# Design review: an antibody Fv against DsrB

The target is the protein DsrB from Chimaeribacter.

Target sequence (residues cited without a prefix): MQVNDLVTVKTDGGPRREGVILAVEQFNEGVMYLVQLEDYPTGIWFFNEVDSLDGTFVEPRTPPSSS

Starting Fv (heavy chain H:, light chain L:, each numbered sequentially): VH: QVQLQQSGPELVRPGASVKMSCKASGYTIDYYFIHWVKQRPGQALEWIGMIFYYNGMTTLNQKFRGKATLNVDKSSNTAYMQLSSLTSEDSAVYYCARGNLGFDYWGQGTTLTVSS VL: DIQMTQSPASLSASVGETVTITCRASENINNFLTWYQQKQGKSPQLLVYNANNLAEGVPSRFSGSGSGTQFSLKINSLQPEDFGGYFCQHSLGSPKTFGGGTKLEVK

Backbone model:
Amino acid sequence: MQVNDLVTVKTDGGPRREGVILAVEQFNEGVMYLVQLEDYPTGIWFFNEVDSLDGTFVEPRTPPSSS
Amino acid sequence: QVQLQQSGPELVRPGASVKMSCKASGYTIDYYFIHWVKQRPGQALEWIGMIFYYNGMTTLNQKFRGKATLNVDKSSNTAYMQLSSLTSEDSAVYYCARGNLGFDYWGQGTTLTVSS
Amino acid sequence: DIQMTQSPASLSASVGETVTITCRASENINNFLTWYQQKQGKSPQLLVYNANNLAEGVPSRFSGSGSGTQFSLKINSLQPEDFGGYFCQHSLGSPKTFGGGTKLEVK
Repeated sequence: MQVNDLVTVKTDGGPRREGVILAVEQFNEGVMYLVQLEDYPTGIWFFNEVDSLDGTFVEPRTPPSSS
Repeated sequence: QVQLQQSGPELVRPGASVKMSCKASGYTIDYYFIHWVKQRPGQALEWIGMIFYYNGMTTLNQKFRGKATLNVDKSSNTAYMQLSSLTSEDSAVYYCARGNLGFDYWGQGTTLTVSS
Repeated sequence: DIQMTQSPASLSASVGETVTITCRASENINNFLTWYQQKQGKSPQLLVYNANNLAEGVPSRFSGSGSGTQFSLKINSLQPEDFGGYFCQHSLGSPKTFGGGTKLEVK
């Protein structure tokens, strides 16, 4: 995933939110993404921990579907 | 309102260590990096490193490995930087700053003087 | 490490003039270029992020431009409060690095 990619982000008990990647910071433990949200126009940071499904917060946006 | 309040000036001897603080208020600190920056007169600013409040993950500028250590205390909304083995080259103003697409809020700076 | 070369180091101008300050990156940094103002004895203040976006509360007489390796900060119709220090910074990965700064002085 890279800057300007459309993504969804994991929230604390709510539905996933749509956003846009604004920046990326690499770590040995995983990747930090700055993600623009409707209420955060300059973004907030989310972490995708390497080899951890529960620690993966940012995913590529699923294509629109009627199902 | 967002504020970063840094600890007061320090006067120390060569070879000592110092720990300075940066207390955050007015925002949800878990979502942001705190950066540390060194400023000496007549020189470009130097980025020391950054720490993510939520999990304590850090990146240091290679120039400051072994010199600087970054920590957070989430219970007090405070970031810390320790500088070790101090020399006169460490005399500077040190800033903490909140980082997104730029450092949008800065602390007032902590002046460190290393004097023999 | 990416080096930021800023010019000029100092600049004299009068109120009402238009000035331009430049930064060059040693590598392509896309639009990850930030401008700050710093008054003597004060903390830096964010002016422009992502090369051309004005920070909240920054007057429209400030503008940023450029991408890749060449960037400019333009100040139209200088006001008395605009004199002071200016510097650029890149944020494409780590380490972050700063330009050497420009001192804008009243003529």

Every structure and effect described here comes from a computational prediction of the complex, and none has been measured.

## Step 1: H:Tyr54Phe, H:Met57Ile and L:Gly93Asn

In CDR-H2, H:Met57 rests against Phe27, Glu29 and Phe47, while H:Tyr54 has no lasting contact. L:Gly93 in CDR-L3 grazes Glu25.

With these three edits, predicted affinity for the target increases, and the variant becomes the template, the design on which further edits are made. H:Ile57 keeps all three partners, and neither other new residue settles against the target. The stiffer isoleucine may suit the two aromatic rings better than flexible methionine, but the contacts do not explain the gain.

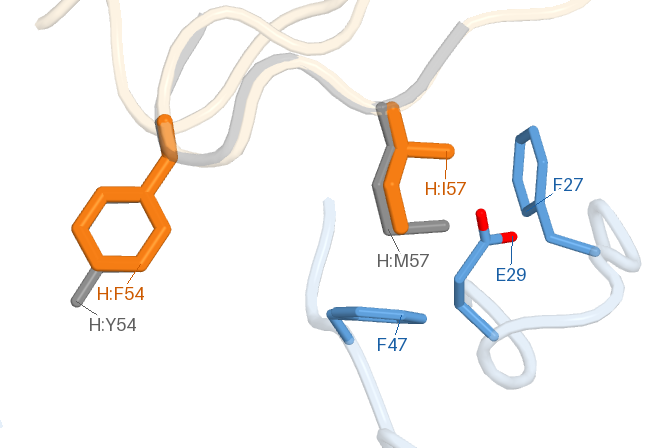
H:Met57Ile and H:Tyr54Phe with Phe27, Glu29 and Phe47, showing old side chains in gray, new ones in orange and target residues in blue. In every panel, a dashed line is a polar contact in that particular model; a bond that most other predictions lack is treated as absent in the text.

## Step 2: H:Asn55Ile and L:Ser94Phe

Two small polar residues become hydrophobic. H:Asn55 in CDR-H2 only brushes Phe47, as L:Ser94 in CDR-L3 does Glu25.

The computed call on binding is strongly unfavorable, and the template stands. The Fv has no reliable placement on the target, so there are no new contacts to read. One possibility is that greasy bulk sits poorly beside the charged Glu25.

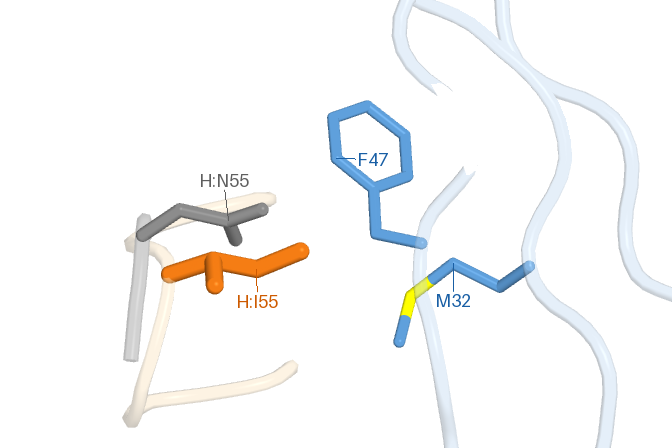
H:Asn55Ile with target residues Met32 and Phe47.

## Step 3: H:Phe33Tyr and H:Phe52Pro

H:Phe33 in CDR-H1 and H:Phe52 in CDR-H2 both lie against Met32 and Trp45, and H:Phe33 also meets Phe27.

Think of this pair as a large predicted downgrade to binding; it is dropped. No dependable binding mode emerges. Tyrosine may push a hydroxyl into a nonpolar patch, while proline removes an aromatic ring and could distort the loop.

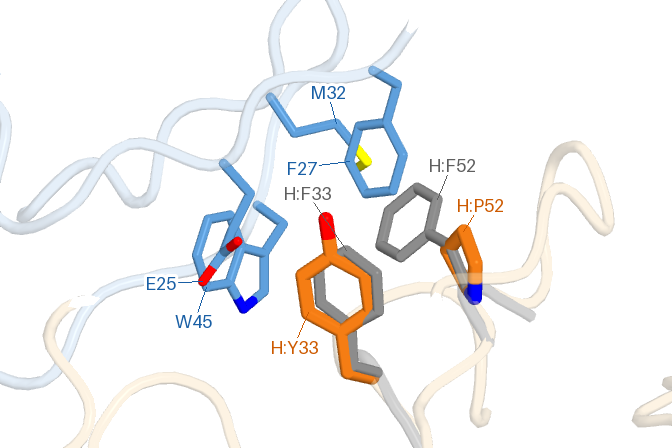
H:Phe33Tyr and H:Phe52Pro laid onto the template's pose, with Glu25, Phe27, Met32 and Trp45.

## Step 4: H:Phe33Ile and H:Ile57Val

Both edits shrink a side chain next to Phe27. H:Phe33 also covers Met32 and Trp45, and H:Ile57 reaches Glu29 and Phe47.

The pair weakens modelled affinity for the target and is not kept. H:Ile33 retains its predecessor's partners and adds Glu25, while H:Val57 loses Phe47. Valine's shorter reach could account for the decline, as could a poor fit of isoleucine at H:33.

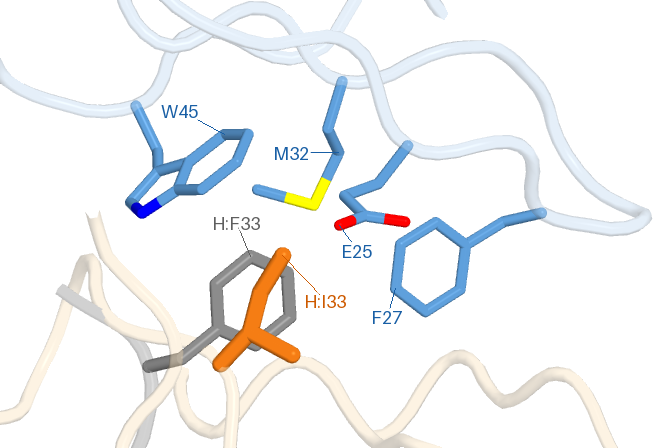
H:Phe33Ile with Glu25, Phe27, Met32 and Trp45.

## Step 5: H:Tyr32Gln and L:Tyr49Gln

H:Tyr32 in CDR-H1 leans on Ile44, and the framework residue L:Tyr49 leans on Thr42.

In the double glutamine variant, the binder's predicted hold is about unchanged, so the template stays. Neither glutamine keeps a contact. The hydrogen bonds from the H:Tyr31 and H:Gly99 backbones to Trp45 also go, along with the contact between H:Leu101 and Leu22. A new bond from H:Asn100 to the Thr42 backbone may compensate, but hardly explains why so many losses are tolerated.

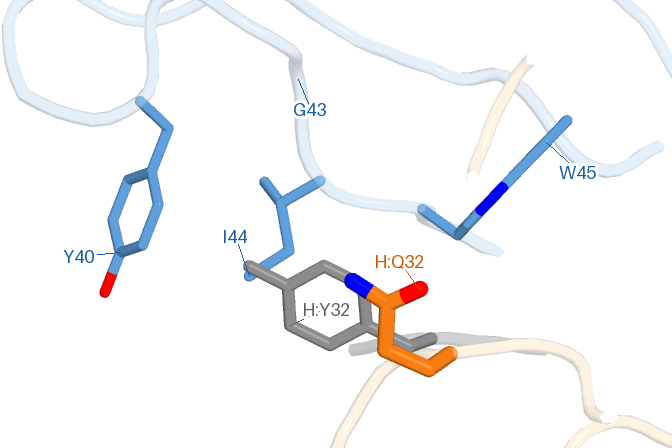
H:Tyr32Gln with Tyr40, Gly43, Ile44 and Trp45.

## Step 6: H:Thr59Gln and L:Phe32Asp

H:Thr59 in CDR-H2 just reaches Phe27, and L:Phe32 in CDR-L1 sits against Val3.

These edits appear to impair binding in the prediction and are set aside. H:Gln59 meets Phe27 and hydrogen-bonds to the Gln26 backbone, but L:Asp32 finds no partner. H:Asn100 trades its bond to the Gly43 backbone for contact with Thr42. Losing the nonpolar cover over Val3 may outweigh what glutamine adds.

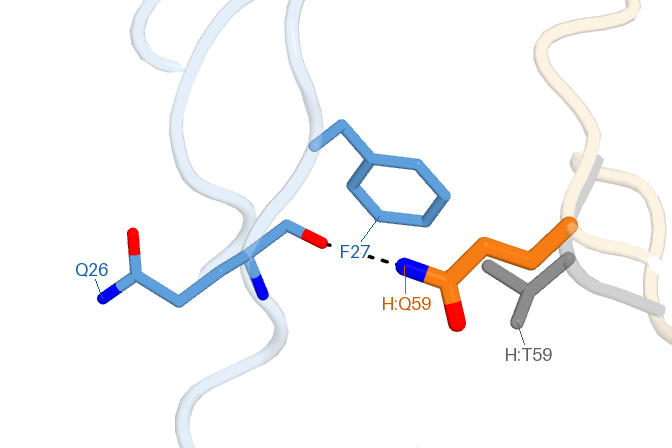
H:Thr59Gln with Gln26 and Phe27.

## Step 7: H:Phe33Leu and H:Asn100Thr

H:Phe33 spans Phe27, Met32 and Trp45. In CDR-H3, H:Asn100 hydrogen-bonds to the backbone of Gly43, in a target loop.

With this pair, affinity is expected to increase, and both edits enter the template. H:Leu33 keeps Met32 and Trp45, while H:Thr100 gives up the hydrogen bond and lies against Leu34. H:Phe52 gains Phe47, and H:Thr59 closes on Phe27. The smaller side chains may let the loops settle onto the hydrophobic strands, though neither edit can be credited alone.

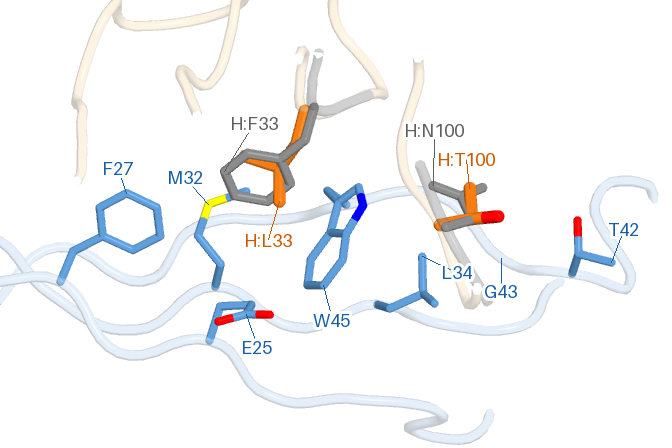
H:Phe33Leu and H:Asn100Thr with Phe27, Met32, Leu34, Gly43 and Trp45.

## Step 8: H:Asn55Trp, H:Thr59Leu and L:Ser94Lys

H:Thr59 now rests on Phe27. H:Asn55 and L:Ser94 make only glancing contact, with Phe47 and Glu25 respectively.

Evaluated for predicted binding, the trio is strongly unfavorable and is discarded. The complex has no trustworthy arrangement, so there is no evidence that lysine pairs with Glu25. Three larger side chains may crowd the edge of the interface.

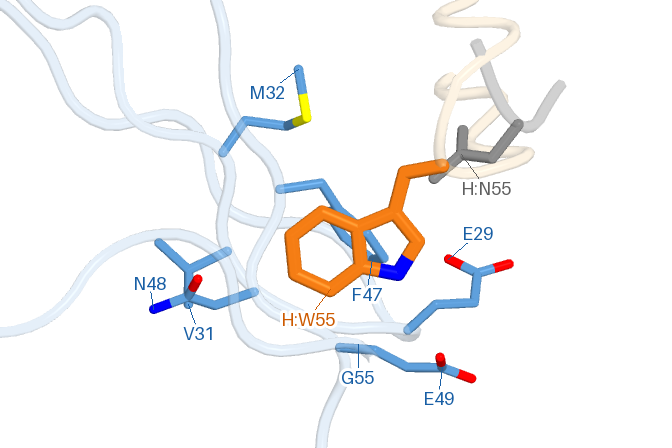
H:Asn55Trp laid onto the template's pose, with nearby target residues including Glu29, Met32, Phe47 and Glu49.

## Step 9: H:Phe54Ile, H:Gly99Asp and L:Phe32Ile

H:Gly99 in CDR-H3 bonds to Trp45 through its backbone. L:Phe32 skims Val3, Leu22 and Ala23, and H:Phe54 has no regular partner.

This set counts as a predicted downgrade to binding, leaving the template as it is. H:Asp99 preserves the backbone bond but brings a negative charge near Glu25, and neither isoleucine engages the target. H:Tyr31 loses Tyr40, and H:Thr100 loses Leu34. Repulsion between the carboxylates is a plausible contributor.

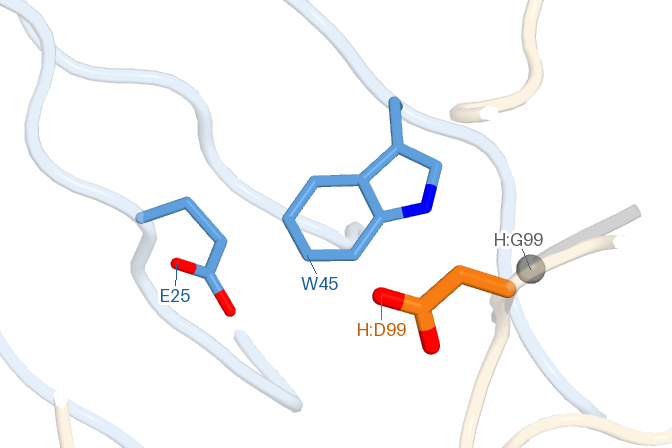
H:Gly99Asp with Glu25 and Trp45.

## Step 10: H:Tyr31Met and L:Ser94Asn

H:Tyr31 in CDR-H1 lies against Tyr40 and Ile44 and forms a backbone-to-backbone hydrogen bond with Trp45. L:Ser94 grazes Glu25.

The pair greatly weakens computed affinity and is not carried forward. H:Met31 keeps only Ile44, and L:Asn94 brushes Glu25 and Gln26. H:Tyr32 loses Ile44 and H:Phe52 loses Phe47, while H:Leu33 picks up Glu25 and Phe27. The pattern suggests that the Fv shifts, perhaps for want of a ring at H:31.

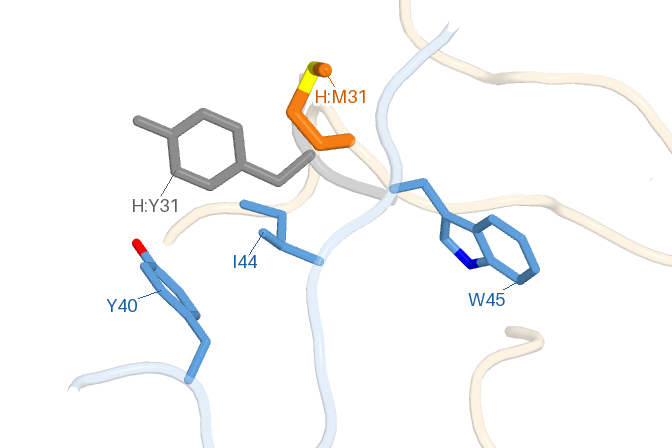
H:Tyr31Met with Tyr40, Ile44 and Trp45.

## Step 11: H:Phe52Leu and H:Gly99Ile

H:Phe52 covers Met32, Trp45 and Phe47, and H:Gly99 makes its backbone bond to Trp45.

In this variant, the binder's modelled hold is far weaker, and the template is retained. The prediction cannot place the Fv with any certainty. Leucine may not replace the broad face of a ring, and isoleucine may not fit where glycine brings the backbone close to the target.

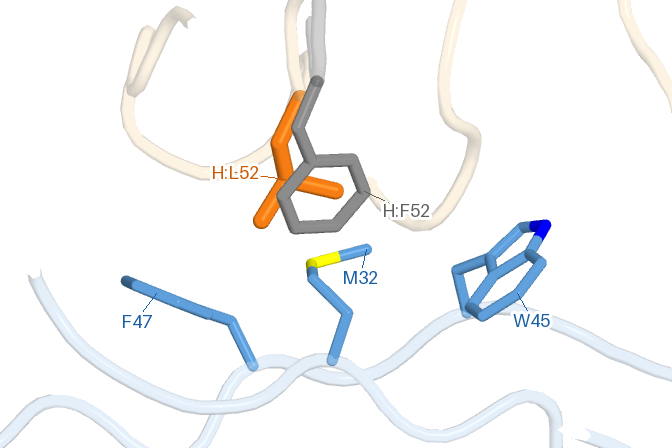
H:Phe52Leu with Met32, Trp45 and Phe47.

## Step 12: H:Tyr31Phe and H:Thr100His

H:Tyr31 holds Tyr40, Ile44 and the Trp45 backbone, while H:Thr100 sits on Leu34.

The pair appears to impair predicted binding severely and is dropped. H:His100 keeps Leu34 and hydrogen-bonds to both the side chain and backbone of Thr42. However, H:Phe31 is left just grazing Trp45, and H:Phe52 loses that residue. Histidine may win its local bonds by drawing the Fv out of position, although the missing tyrosine hydroxyl could also matter.

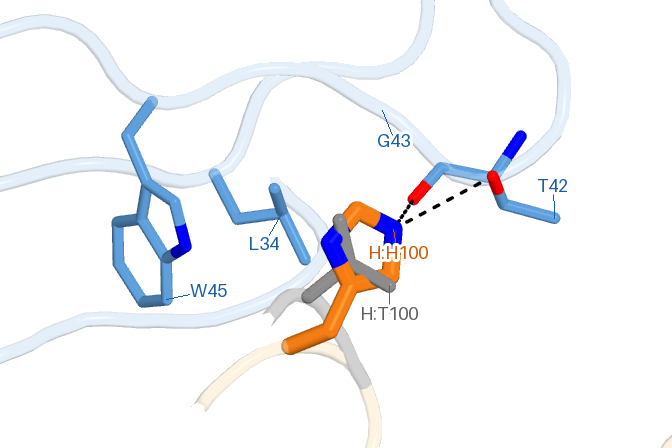
H:Thr100His with Leu34, Thr42, Gly43 and Trp45.

## Step 13: H:Tyr31Phe and H:Leu33Gly

The same edit beside Tyr40 and Ile44 now comes with removal of the H:Leu33 side chain, which contacts Met32 and Trp45.

With these edits, predicted affinity decreases, so neither is kept. H:Phe31 preserves all of tyrosine's contacts, which suggests that they do not require the hydroxyl. H:Gly33 scarcely reaches Trp45, and H:Met50 in CDR-H2 loses Glu25 and Phe27. Glycine probably leaves a gap that new contacts elsewhere, such as H:Phe54 with Phe47, cannot offset.

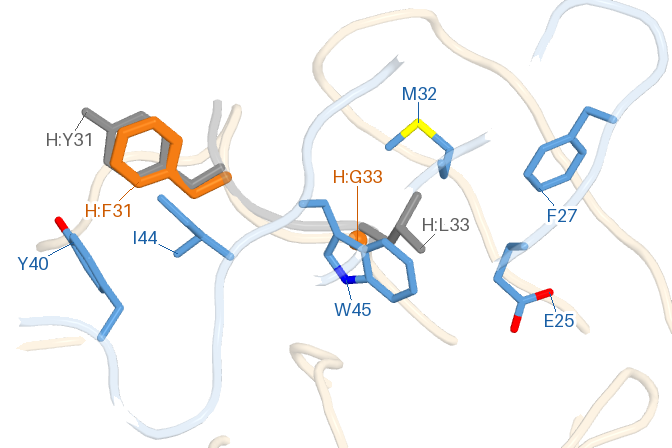
H:Tyr31Phe and H:Leu33Gly with Glu25, Phe27, Met32, Tyr40, Ile44 and Trp45.

## Step 14: H:Tyr32Phe, H:Phe52Trp and H:Asn55Ile

H:Tyr32 contacts Ile44, H:Phe52 lies over Met32, Trp45 and Phe47, and H:Asn55 lightly touches Phe47.

The computed verdict on binding is strongly unfavorable, and the template stands. No well-defined complex is available to interpret. Tryptophan may be too large at H:52, and H:Asn55Ile also accompanies the large decline in step 2, but neither is tested alone.

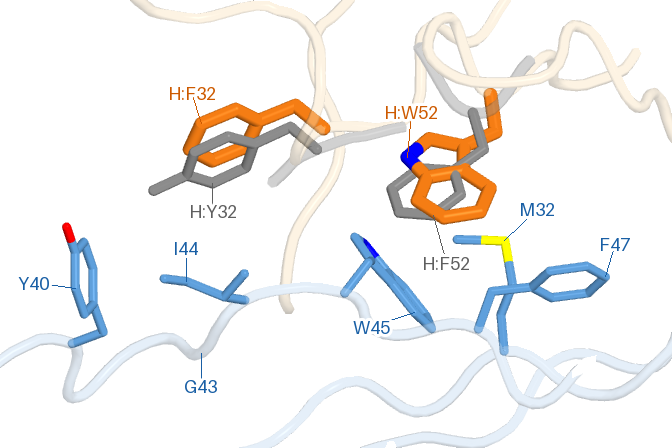
H:Phe52Trp and H:Tyr32Phe with Met32, Tyr40, Gly43, Ile44, Trp45 and Phe47.

## Step 15: H:Ile29Phe and H:Asn55Arg

H:Ile29 in CDR-H1 makes no sustained contact with the target, and H:Asn55 only brushes Phe47.

Think of this pair as a predicted upgrade to binding; both edits join the template. H:Arg55 forms a salt bridge with Glu49, while H:Phe29 stays out of contact. H:Phe54 gains Phe47 as H:Phe52 releases Trp45 and Phe47. A long, positive side chain reaching an acidic partner is the likeliest explanation, and one that isoleucine and tryptophan cannot offer. An indirect effect of H:Phe29 remains possible.

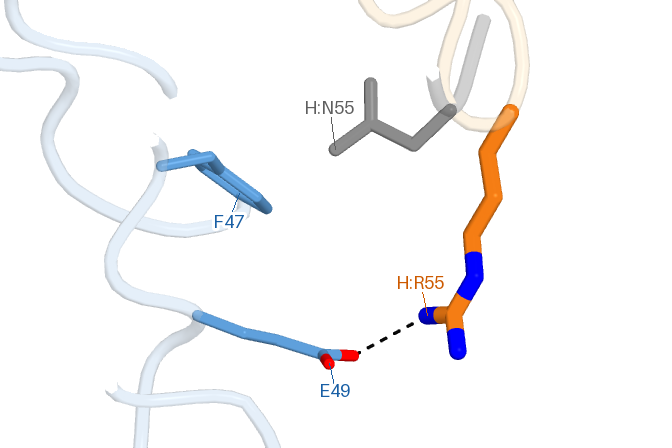
H:Asn55Arg with Phe47 and Glu49.

## Step 16: H:Tyr31Phe and H:Leu101Pro

H:Leu101 in CDR-H3 nestles against Leu22 and Leu34. H:Tyr31 still engages Tyr40, Ile44 and the Trp45 backbone.

This combination sharply weakens predicted affinity and is set aside. H:Pro101 keeps both leucine contacts, but H:Phe31 merely skims Trp45, H:Tyr32 loses Ile44 and H:Phe54 loses Phe47. Since H:Phe31 sits normally in step 13, proline may be reshaping CDR-H3 and tilting the Fv.

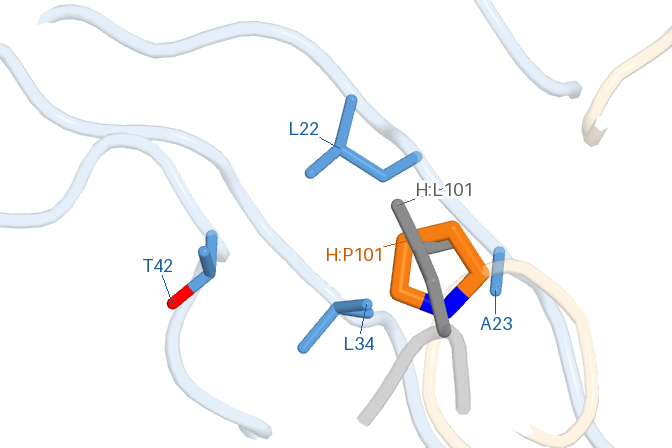
H:Leu101Pro with Leu22, Ala23, Leu34 and Thr42.

## Step 17: H:Leu33Ile and H:Phe54Trp

H:Leu33 rests on Met32 and Trp45, and H:Phe54 on Phe47.

In this variant, the binder's expected hold is much weaker, and the template is unchanged. H:Ile33 adds Glu25 and Phe27, while H:Trp54 leaves Phe47, which H:Arg55 now touches. H:Tyr31 loses Tyr40, and H:Tyr32 loses Ile44. Both variants with H:Ile33 decline, so branching next to the backbone may fit poorly there, though tryptophan's bulk could contribute too.

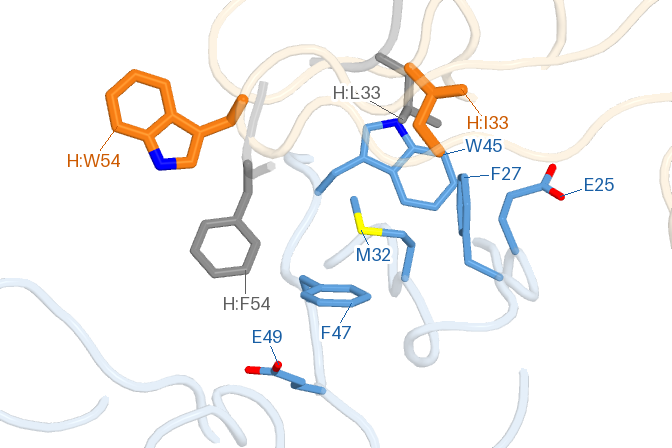
H:Leu33Ile and H:Phe54Trp with Glu25, Phe27, Met32, Trp45, Phe47 and Glu49.

## The resulting design

The best design is the template from step 15, with a confidently modelled interface and far better predicted binding than the start. It carries H:Ile29Phe, H:Phe33Leu, H:Tyr54Phe, H:Asn55Arg, H:Met57Ile, H:Asn100Thr and L:Gly93Asn.

Final sequence: VH: QVQLQQSGPELVRPGASVKMSCKASGYTFDYYLIHWVKQRPGQALEWIGMIFYFRGITTLNQKFRGKATLNVDKSSNTAYMQLSSLTSEDSAVYYCARGTLGFDYWGQGTTLTVSS VL: DIQMTQSPASLSASVGETVTITCRASENINNFLTWYQQKQGKSPQLLVYNANNLAEGVPSRFSGSGSGTQFSLKINSLQPEDFGGYFCQHSLNSPKTFGGGTKLEVK

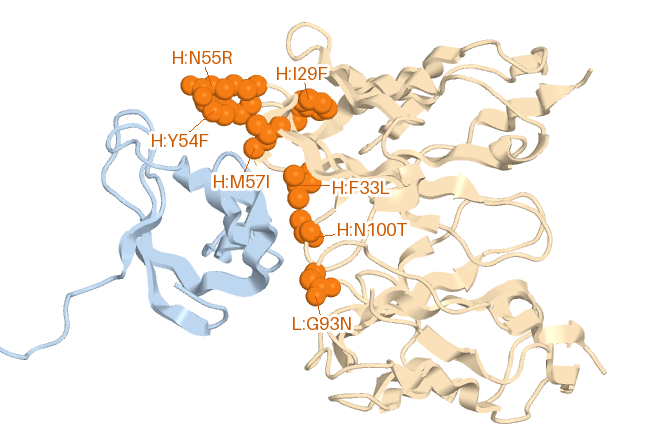
The whole final complex, with the target pale blue, the binder pale orange and side chains that differ from the start as orange spheres.

## What DsrB wants from a binder

The predictions favor a heavy chain that covers the target's hydrophobic strands with closely fitted nonpolar side chains. That means leucine at H:33 against Met32 and Trp45, phenylalanines at H:52 and H:54 against Met32 and Phe47, and H:Met50 and H:Ile57 at Phe27. Compact H:Thr100 and H:Leu101 cover Leu34, with the latter reaching Leu22.

They also favor an aromatic ring at H:31 against Tyr40 and Ile44, and glycine at H:99, both with backbones that bond to Trp45. Positive side chains meet the target's acidic ones, H:Arg55 at Glu49 and the unedited L:Lys96 at Glu25. The tyrosines at H:32 and L:49 seem more replaceable.

The predictions disfavor variants with isoleucine, glycine or tyrosine at H:33, an acid or bulk at H:99, histidine at H:100, proline at H:101 or a hydrophobic residue at H:55. The same holds for every replacement tried at H:52, L:32 and L:94. Because all edits come in combination, these preferences are inferences. Added hydrogen bonds do not ensure a predicted gain, so judge each new contact by what happens across the rest of the interface.